The target is a SKI/SNO/DAC domain-containing protein from Bilateria.

Target sequence: MQAPIMHPSASSSNHVQLIEYRGAQVAAFNVEGRGALICLPQAFELFLKHFVGGLHTVYTKLKRLEIQPVVCNVEQVRILRGLGAIQPGVNRCKLIAPREFDILYADCTTSR

Starting nanobody, numbered sequentially along the chain: QWQLVESGGGLVQAGGSLRLSCTASGFTISPLTMGWYRQTAGNEREWVAFIGFNGITIYADSVEGRFTISRDNAKNTVYLQMNSLKPEDTAVYYCAAGDLQSGRRRVLQYWGQGTPVTVSS

Computed backbone of the complex, before any changes:
């Protein structure tokens, strides 16, 4: 039941990196076809928590903006939790491109 | 009154090795992410390596394959083994502790005083 598995092999690398983004080191994973995607809960805590009420609002905004974040696999979640990039108890995490987060940030901060 | 104290820095020839140590007092490192940063004169500190409370490690591209971070929670100490050193690795090295969700410029919240490393040609 070896899915050929082009899609999981990019995600299955599970090689986490830190990228410099908006003055902080943000955890990221390479996703095949999408490049390096950053940890959305981490980015929310660092940059958006004072502008919007929570991640549920973020996901609603992303849907309206037609941005499709990538769902982390189980191993990626474990890695992010172990590094302290997401809170203990977080079992689901999404990844987003820096450019897409820029669009979200502008929507959260400039239209208010 | 907590403290992180780095040691093990010094002068070494290119191609050589050094092992840095960082011991915490006043708090336990077990639940924390630990890391190393470095700074050259006139530049901002840059991250070098992090190790999570569960042993997950991550390295800057410039040091991956040459440096190894490890932790010994029983000794409340984190280490950075630096091999195949290059003159470009010359910097003051800082130990840090915390988590990745706090602070915009500083990923980790607590910092040591630094230990200088000079790599000569």

All structures and outcomes described here come from computed predictions, and none from measured binding.

## Trial 1: p.Asn54Leu + p.Arg104Ile

In the starting design, which served as the first template, Asn54 of CDR2 rested against target Gly82, while Arg104 of CDR3 grazed target Gly23 and Leu46. Making both hydrophobic gave a predicted loss, so the template was kept. The variant could not be placed reliably on the target. Both sites may be largely exposed to water, where a greasy side chain would have little to gain.

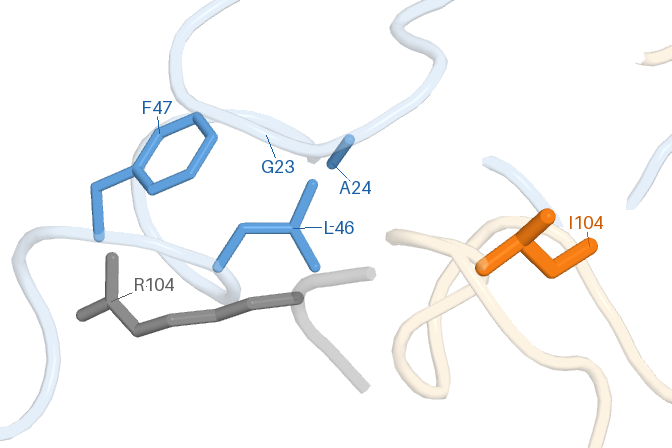
Binder mutation p.Arg104Ile is laid onto the template's pose, with the old side chain gray, the new one orange, and target Gly23, Ala24, Leu46 and Phe47 blue. Only one of the repeated predictions is pictured each time, with dashes for its possible hydrogen bonds; only those that persist from model to model count as bonds in the text.

## Trial 2: p.Phe53Gln + p.Ile58Val

Phe53 of CDR2 lay against target Arg81 and Gly82, sharing a backbone hydrogen bond with the latter. Binder Ile58 sat on target Val16, Gln17, Leu18 and Leu83. The pair was predicted to stabilize the complex, and the variant became the template.

Val58 kept all four partners with one carbon fewer, Gln53 only brushed the target from Arg81 to Gly84, and binder Phe50 picked up target Gln25. Smaller side chains may have let the loop settle differently on this largely hydrophobic patch, though neither mutation can be credited alone.

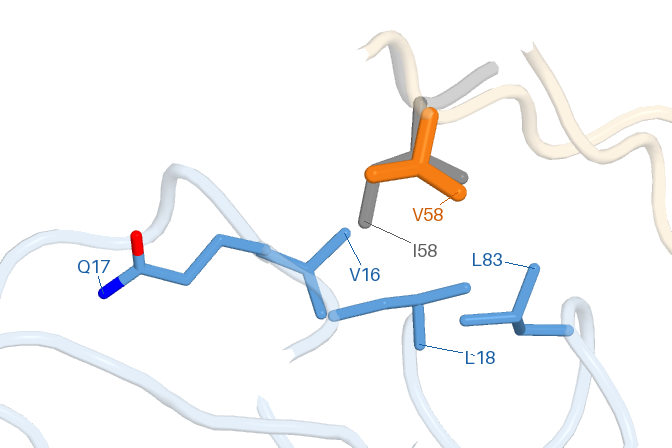
Binder mutation p.Ile58Val is shown with target Val16, Gln17, Leu18 and Leu83.

## Trial 3: p.Gly52Ser + p.Gln101Gly

Binder Gly52 lightly touched target Gly82 and Leu83, and Gln101 of CDR3 lay across target Glu45, Ala85, Ile86 and Gln87. The result was a large predicted loss, with no dependable binding pose. Glycine at 101 removed a well-connected side chain, while serine at 52 may have added one where there was little room.

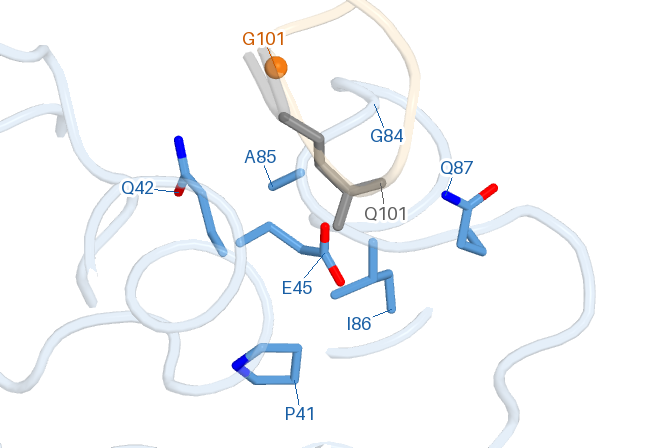
Binder mutation p.Gln101Gly appears beside target Glu45, Ala85, Ile86 and Gln87.

## Trial 4: p.Phe50Pro + p.Ile56Leu

In CDR2, Phe50 contacted target Leu18 and Gln25, and Ile56 contacted target Gly82 and Leu83. Replacing them was predicted to destabilize the complex, and the variant's placement was uncertain. Proline lacks both the aromatic surface and the backbone NH of phenylalanine, so it could have disturbed the strand leading into the loop. Leucine's different branching may also have mattered.

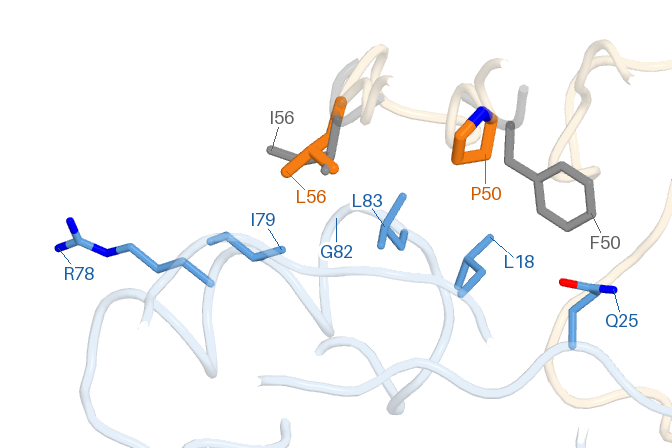
Binder mutations p.Phe50Pro + p.Ile56Leu are shown with target Leu18, Gln25, Ile79, Gly82 and Leu83.

## Trial 5: p.Leu100Phe + p.Ser102Asp

Leu100 of CDR3 nestled against target Leu83, Gly84 and Ala85, and its backbone hydrogen-bonded to target Gln42. Binder Ser102 skimmed target Leu46. A predicted loss followed.

Phe100 retained Leu83 and Gly84 but gave up Ala85 and the hydrogen bond. Asp102 found no steady partner, and binder Phe50 lost target Gln25. The larger ring may have held the loop's backbone away from Gln42.

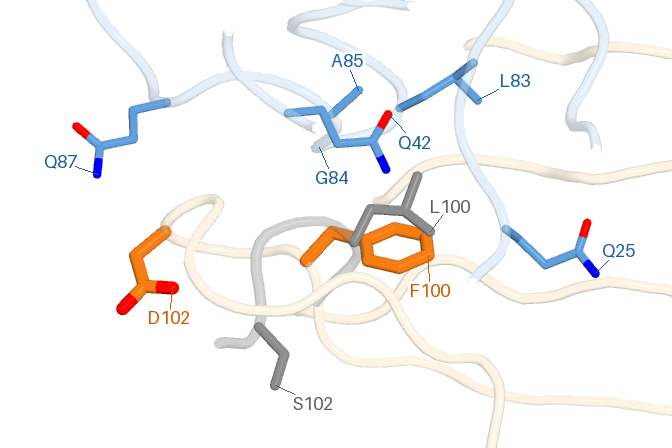
Binder mutations p.Leu100Phe + p.Ser102Asp appear with target Gln42, Leu83, Gly84 and Ala85.

## Trial 6: p.Ser102Lys + p.Gly103Leu

Binder Ser102 and Gly103 both grazed target Leu46, with Gly103 also just reaching target Glu45 and Lys49. The prediction was essentially unchanged, and the template stayed. Lys102 made no lasting contact and Leu103 only brushed Leu46, which suggests that this stretch of CDR3 has room for larger side chains but offers them little to hold.

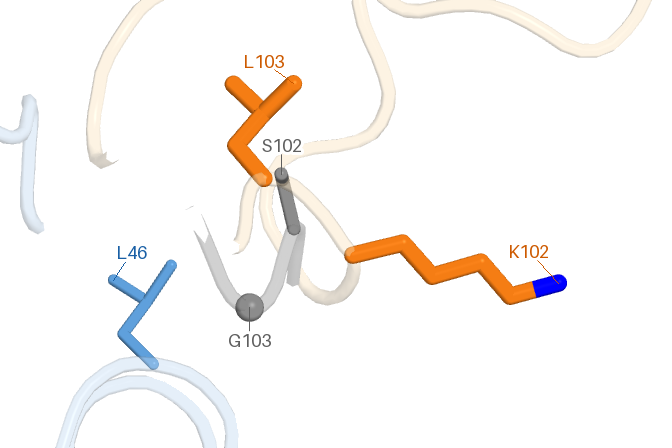
Binder mutations p.Ser102Lys + p.Gly103Leu are shown near target Leu46, with the template laid onto the new pose.

## Trial 7: p.Gln53Arg + p.Ile56Gly

Binder Gln53 made glancing contacts from target Arg81 to Gly84, whereas Ile56 pressed on target Gly82 and Leu83. These mutations were predicted to destabilize the complex strongly, and no reliable pose emerged. Glycine presumably left Leu83 less covered, and the new arginine may have been repelled by Arg81.

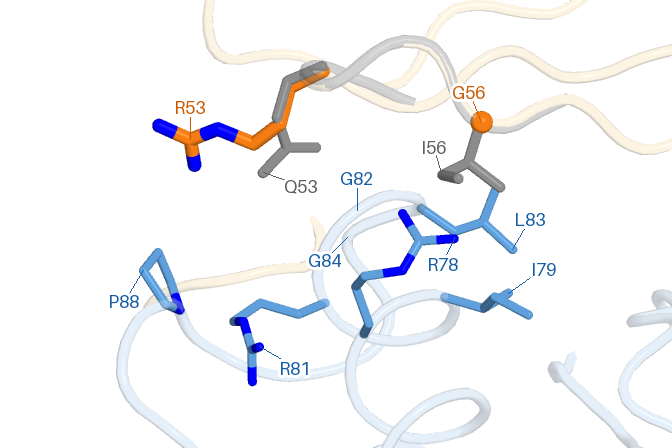
Binder mutations p.Gln53Arg + p.Ile56Gly are laid onto the template's pose beside target Ile79, Arg81, Gly82 and Leu83.

## Trial 8: p.Gly52Ala + p.Gly103Glu

Two binder glycines received side chains: Gly52, just touching target Gly82 and Leu83, and Gly103, at the edge of target Glu45, Leu46 and Lys49. The predicted loss was large, and the pose was unresolved. Both serine and alanine at 52 had now accompanied large losses, hinting that the site needs glycine's small size or backbone freedom. Repulsion between binder Glu103 and target Glu45 is another possibility.

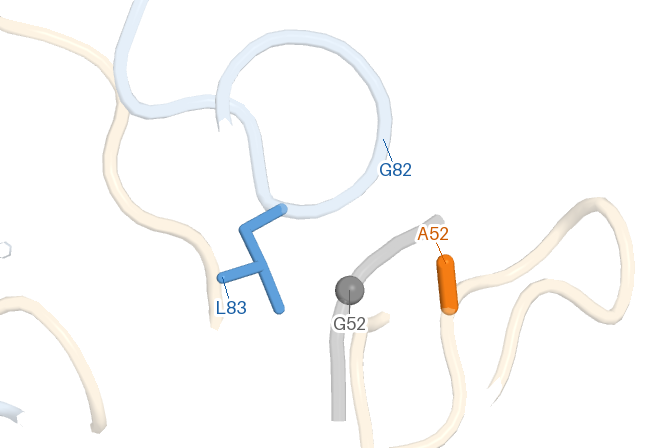
Binder mutation p.Gly52Ala is shown next to target Gly82 and Leu83.

## Trial 9: p.Val58Asn + p.Ser102Trp

Binder Val58 covered target Val16, Gln17, Leu18 and Leu83, while Ser102 scarcely reached target Leu46. This pair brought a large predicted loss and could not be positioned with confidence. An amide is costly to bury among aliphatic side chains, which makes Asn58 a plausible cause, although the bulky tryptophan cannot be excluded.

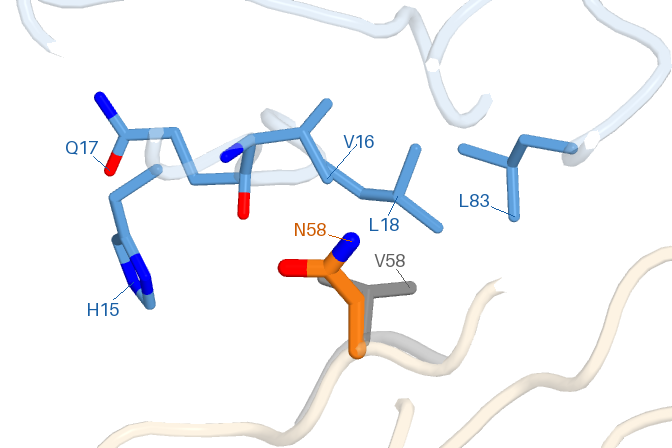
Binder mutation p.Val58Asn is laid onto the template's pose among target Val16, Gln17, Leu18 and Leu83.

## Trial 10: p.Thr33Val + p.Gln101Leu

Thr33 of CDR1 hydrogen-bonded to the backbone of target Leu83, and binder Gln101 contacted target Glu45, Ala85, Ile86 and Gln87. Exchanging both for hydrophobic residues of similar size produced a predicted gain and a new template.

Leu101 kept those four partners and added target Gln42. Val33 lost the hydrogen bond and only grazed Leu83, and binder Phe50 let go of target Gln25. Leucine probably suited the nonpolar surface around Ala85 and Ile86 well enough to outweigh these costs, but its effect was not isolated.

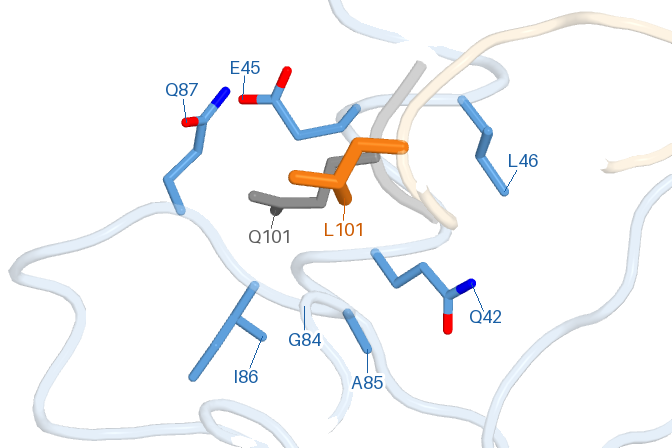
Binder mutation p.Gln101Leu appears with target Gln42, Glu45, Ala85, Ile86 and Gln87.

## Trial 11: p.Leu32Tyr + p.Gly55Asp

Neither Leu32 of CDR1 nor Gly55 of CDR2 had a steady contact with the target. Their replacement was predicted to stabilize the complex, and both mutations were carried forward.

The new residues also lacked steady partners. Elsewhere, binder Gln53 gained packing against target Gly82 as binder Asn54 lost it, and binder Val107 lost its packing against target Ala24. These contacts do not explain the gain.

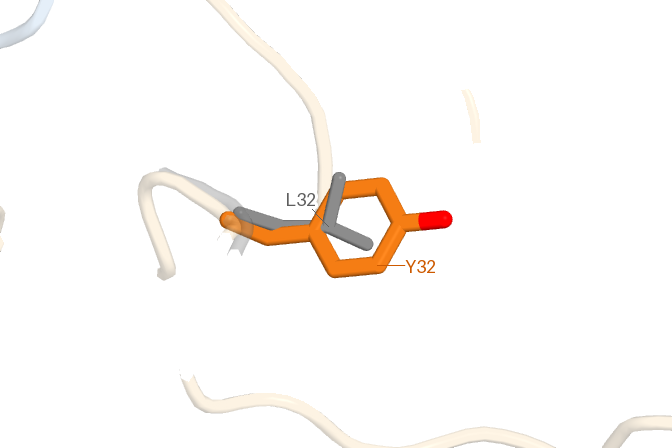
Binder mutation p.Leu32Tyr is shown with no target residue close enough to draw.

## Trial 12: p.Asp99Asn + p.Arg106Ser

Two charges were removed from CDR3, where Asp99 had no consistent partner and Arg106 brushed target Gly23. The outcome was a predicted gain, making this variant the template.

Asn99 lightly touched target Gly84, and Ser106 had no steady contact. Binder Val33 now sat against target Leu83, while binder Val107 lost its packing against target Gln25. A small adjustment around Leu83 may have helped, though the contacts give no clear cause.

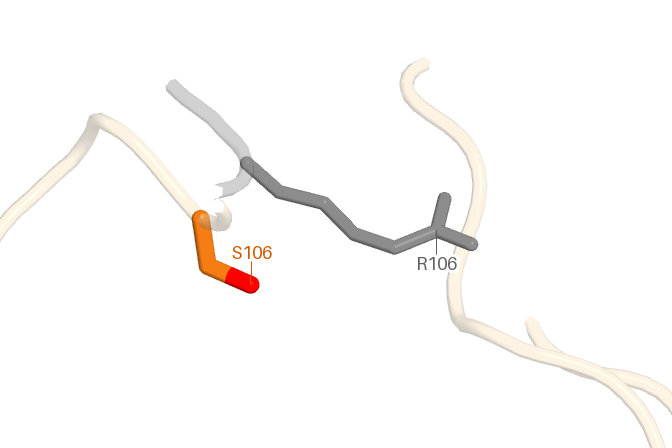
Binder mutation p.Arg106Ser is shown without target residues, as none lies near enough.

## Trial 13: p.Gln53Ser + p.Leu101His

In this template, binder Gln53 shared a backbone hydrogen bond with target Gly82, and Leu101 fitted among target Gln42, Glu45, Ala85, Ile86 and Gln87. Changing them led to a large predicted loss.

Ser53 preserved its backbone bond. His101 formed one with target Gly84 but packed against only Ile86 and Gln87. Binder Leu100 reached target Leu18 and lost its bond to Gln42, while binder Asn54 bonded to the backbone of target Arg78. The polar ring probably fitted leucine's site poorly, at a cost the new contacts did not repay.

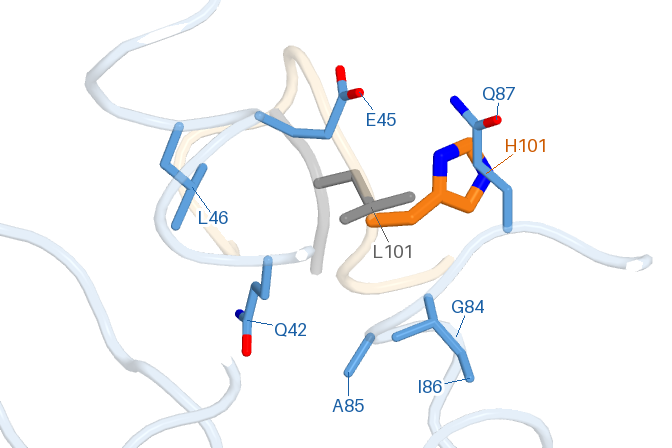
Binder mutation p.Leu101His is shown with target Gln42, Gly84, Ile86 and Gln87.

## Trial 14: p.Val58Ile + p.Leu101Phe

Binder Val58, on target Val16, Gln17, Leu18 and Leu83, reverted to isoleucine. Binder Leu101, between target Gln42, Glu45 and the Ala85 to Gln87 loop, became aromatic. Together they were predicted to destabilize the complex markedly.

Ile58 no longer packed against Leu83. Phe101 moved to target Leu18, Leu83, Gly84 and Ala85, and binder Leu100 again lost its bond to Gln42. The relocation suggests that position 101 needs a suitable shape as well as hydrophobicity.

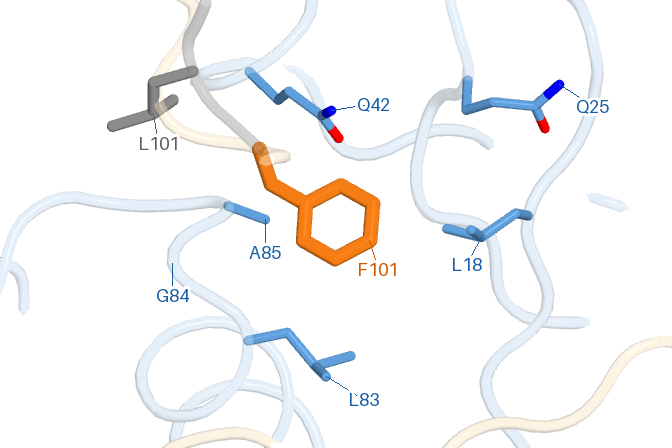
Binder mutation p.Leu101Phe appears with target Leu18, Leu83, Gly84 and Ala85, the template being laid onto the new pose.

## Trial 15: p.Leu100His + p.Ser102Thr

Binder Leu100 leaned on target Leu83 while its backbone bonded to target Gln42 and Gly84. Binder Ser102 just reached target Leu46. The variant showed a predicted loss.

His100 packed against Gly84 alone, without either bond, and Thr102 grazed target Gln25. Binder Leu101 also lost target Gln42, Glu45 and Ala85, so leucine at 100 may help to position its neighbor.

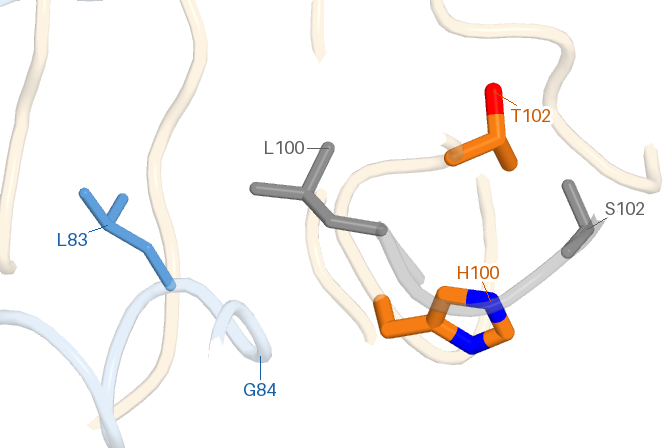
Binder mutations p.Leu100His + p.Ser102Thr are shown by target Leu83 and Gly84, with the template laid onto the new pose.

## Trial 16: p.Ile56Asn + p.Arg105Tyr

Binder Ile56 lay along a target helix at Ile79, Gly82 and Leu83, and Arg105 of CDR3 skimmed target Gly23 and Ala24. A large loss was predicted.

Asn56 hydrogen-bonded to the backbone of target Arg78 and kept Gly82, but left Ile79 and Leu83. Tyr105 only brushed Gly23. One polar bond was apparently a poor exchange for covering two hydrophobic side chains.

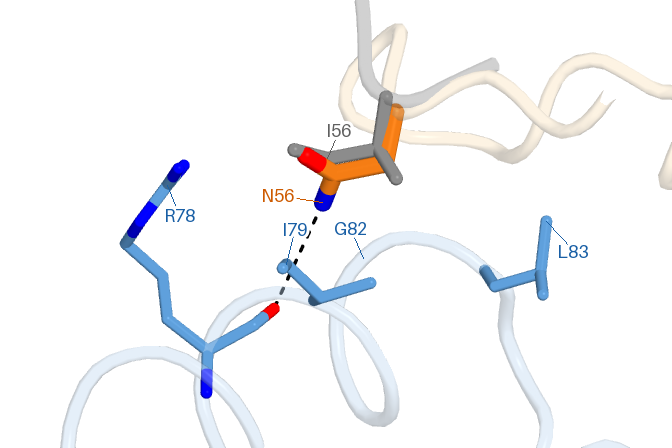
Binder mutation p.Ile56Asn appears beside target Arg78, Ile79, Gly82 and Leu83.

## Trial 17: p.Leu101Asp + p.Ser102His

Binder Leu101 engaged target Gln42, Glu45, Ala85, Ile86 and Gln87, next to Ser102's faint contact with target Leu46. The mutations were predicted to destabilize the complex greatly.

The pose shifted, leaving Asp101 with only glancing contacts to target Glu45, Gly84, Ala85 and Gln87, and His102 with one to Leu46. Aspartate offers little nonpolar surface, and its charge was probably unwelcome beside Glu45.

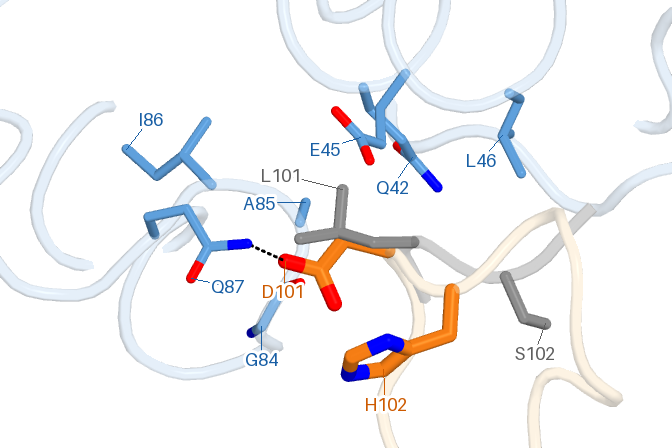
Binder mutations p.Leu101Asp + p.Ser102His are shown with target Glu45, Leu46, Gly84, Ala85 and Gln87.

## Trial 18: p.Ile56Asp + p.Ser102Val

Binder Ile56 covered target Ile79, Gly82 and Leu83, while Ser102 sat at the fringe of target Leu46. Replacing them gave a large predicted loss, and the template was retained.

Asp56 kept Ile79 and formed a salt bridge with target Arg78, but also approached the like charge of target Glu75. Both it and binder Val58 lost their packing against Leu83, and Val102 had no steady partner. Repulsion and lost packing likely outweighed the salt bridge.

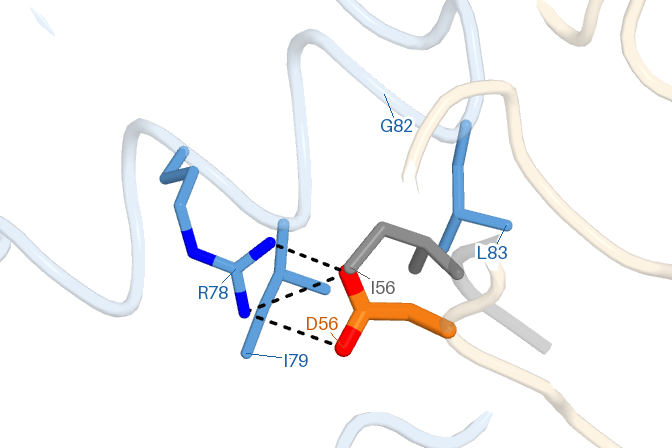
Binder mutation p.Ile56Asp is shown with target Arg78, Ile79, Gly82 and Leu83.

## The resulting design

The best design came from trial 12 and carried p.Leu32Tyr + p.Thr33Val + p.Phe53Gln + p.Gly55Asp + p.Ile58Val + p.Asp99Asn + p.Gln101Leu + p.Arg106Ser. It showed a large predicted gain over the start, with moderate confidence in the modelled interface.

Final sequence: QWQLVESGGGLVQAGGSLRLSCTASGFTISPYVMGWYRQTAGNEREWVAFIGQNDITVYADSVEGRFTISRDNAKNTVYLQMNSLKPEDTAVYYCAAGNLLSGRRSVLQYWGQGTPVTVSS

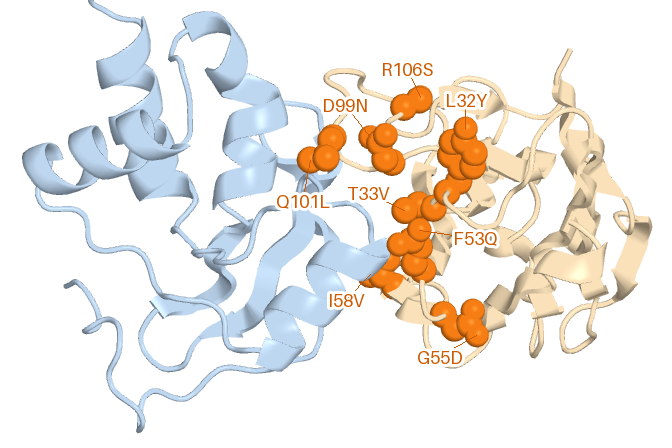
The whole final complex is shown with the target pale blue, the binder pale orange, and side chains that differ from the start as orange spheres.

## What the predictions favor

The predictions favor hydrophobic cover for target Leu18 and Leu83. Binder Trp47, Phe50 and Val58 surrounded the first, and Val33, Ile56, Val58 and Leu100 the second. Hydrogen bonds supplemented this packing, from Trp47 to target Gln25, from the Gln53 backbone to target Gly82, and from the Leu100 backbone to target Gln42 and Gly84.

Branched aliphatic side chains fared best at the main contacts: isoleucine at binder position 56, valine at 58, and leucine at 100 and 101. Because mutations came in pairs, these preferences are inferred. The predictions argue against polar residues at 56 or 58, rings at 100 or 101, glycine at 56 or 101, aspartate at 101, proline at 50, and replacing Gly52. They also disfavor adding a hydrogen bond or salt bridge at the expense of hydrophobic packing.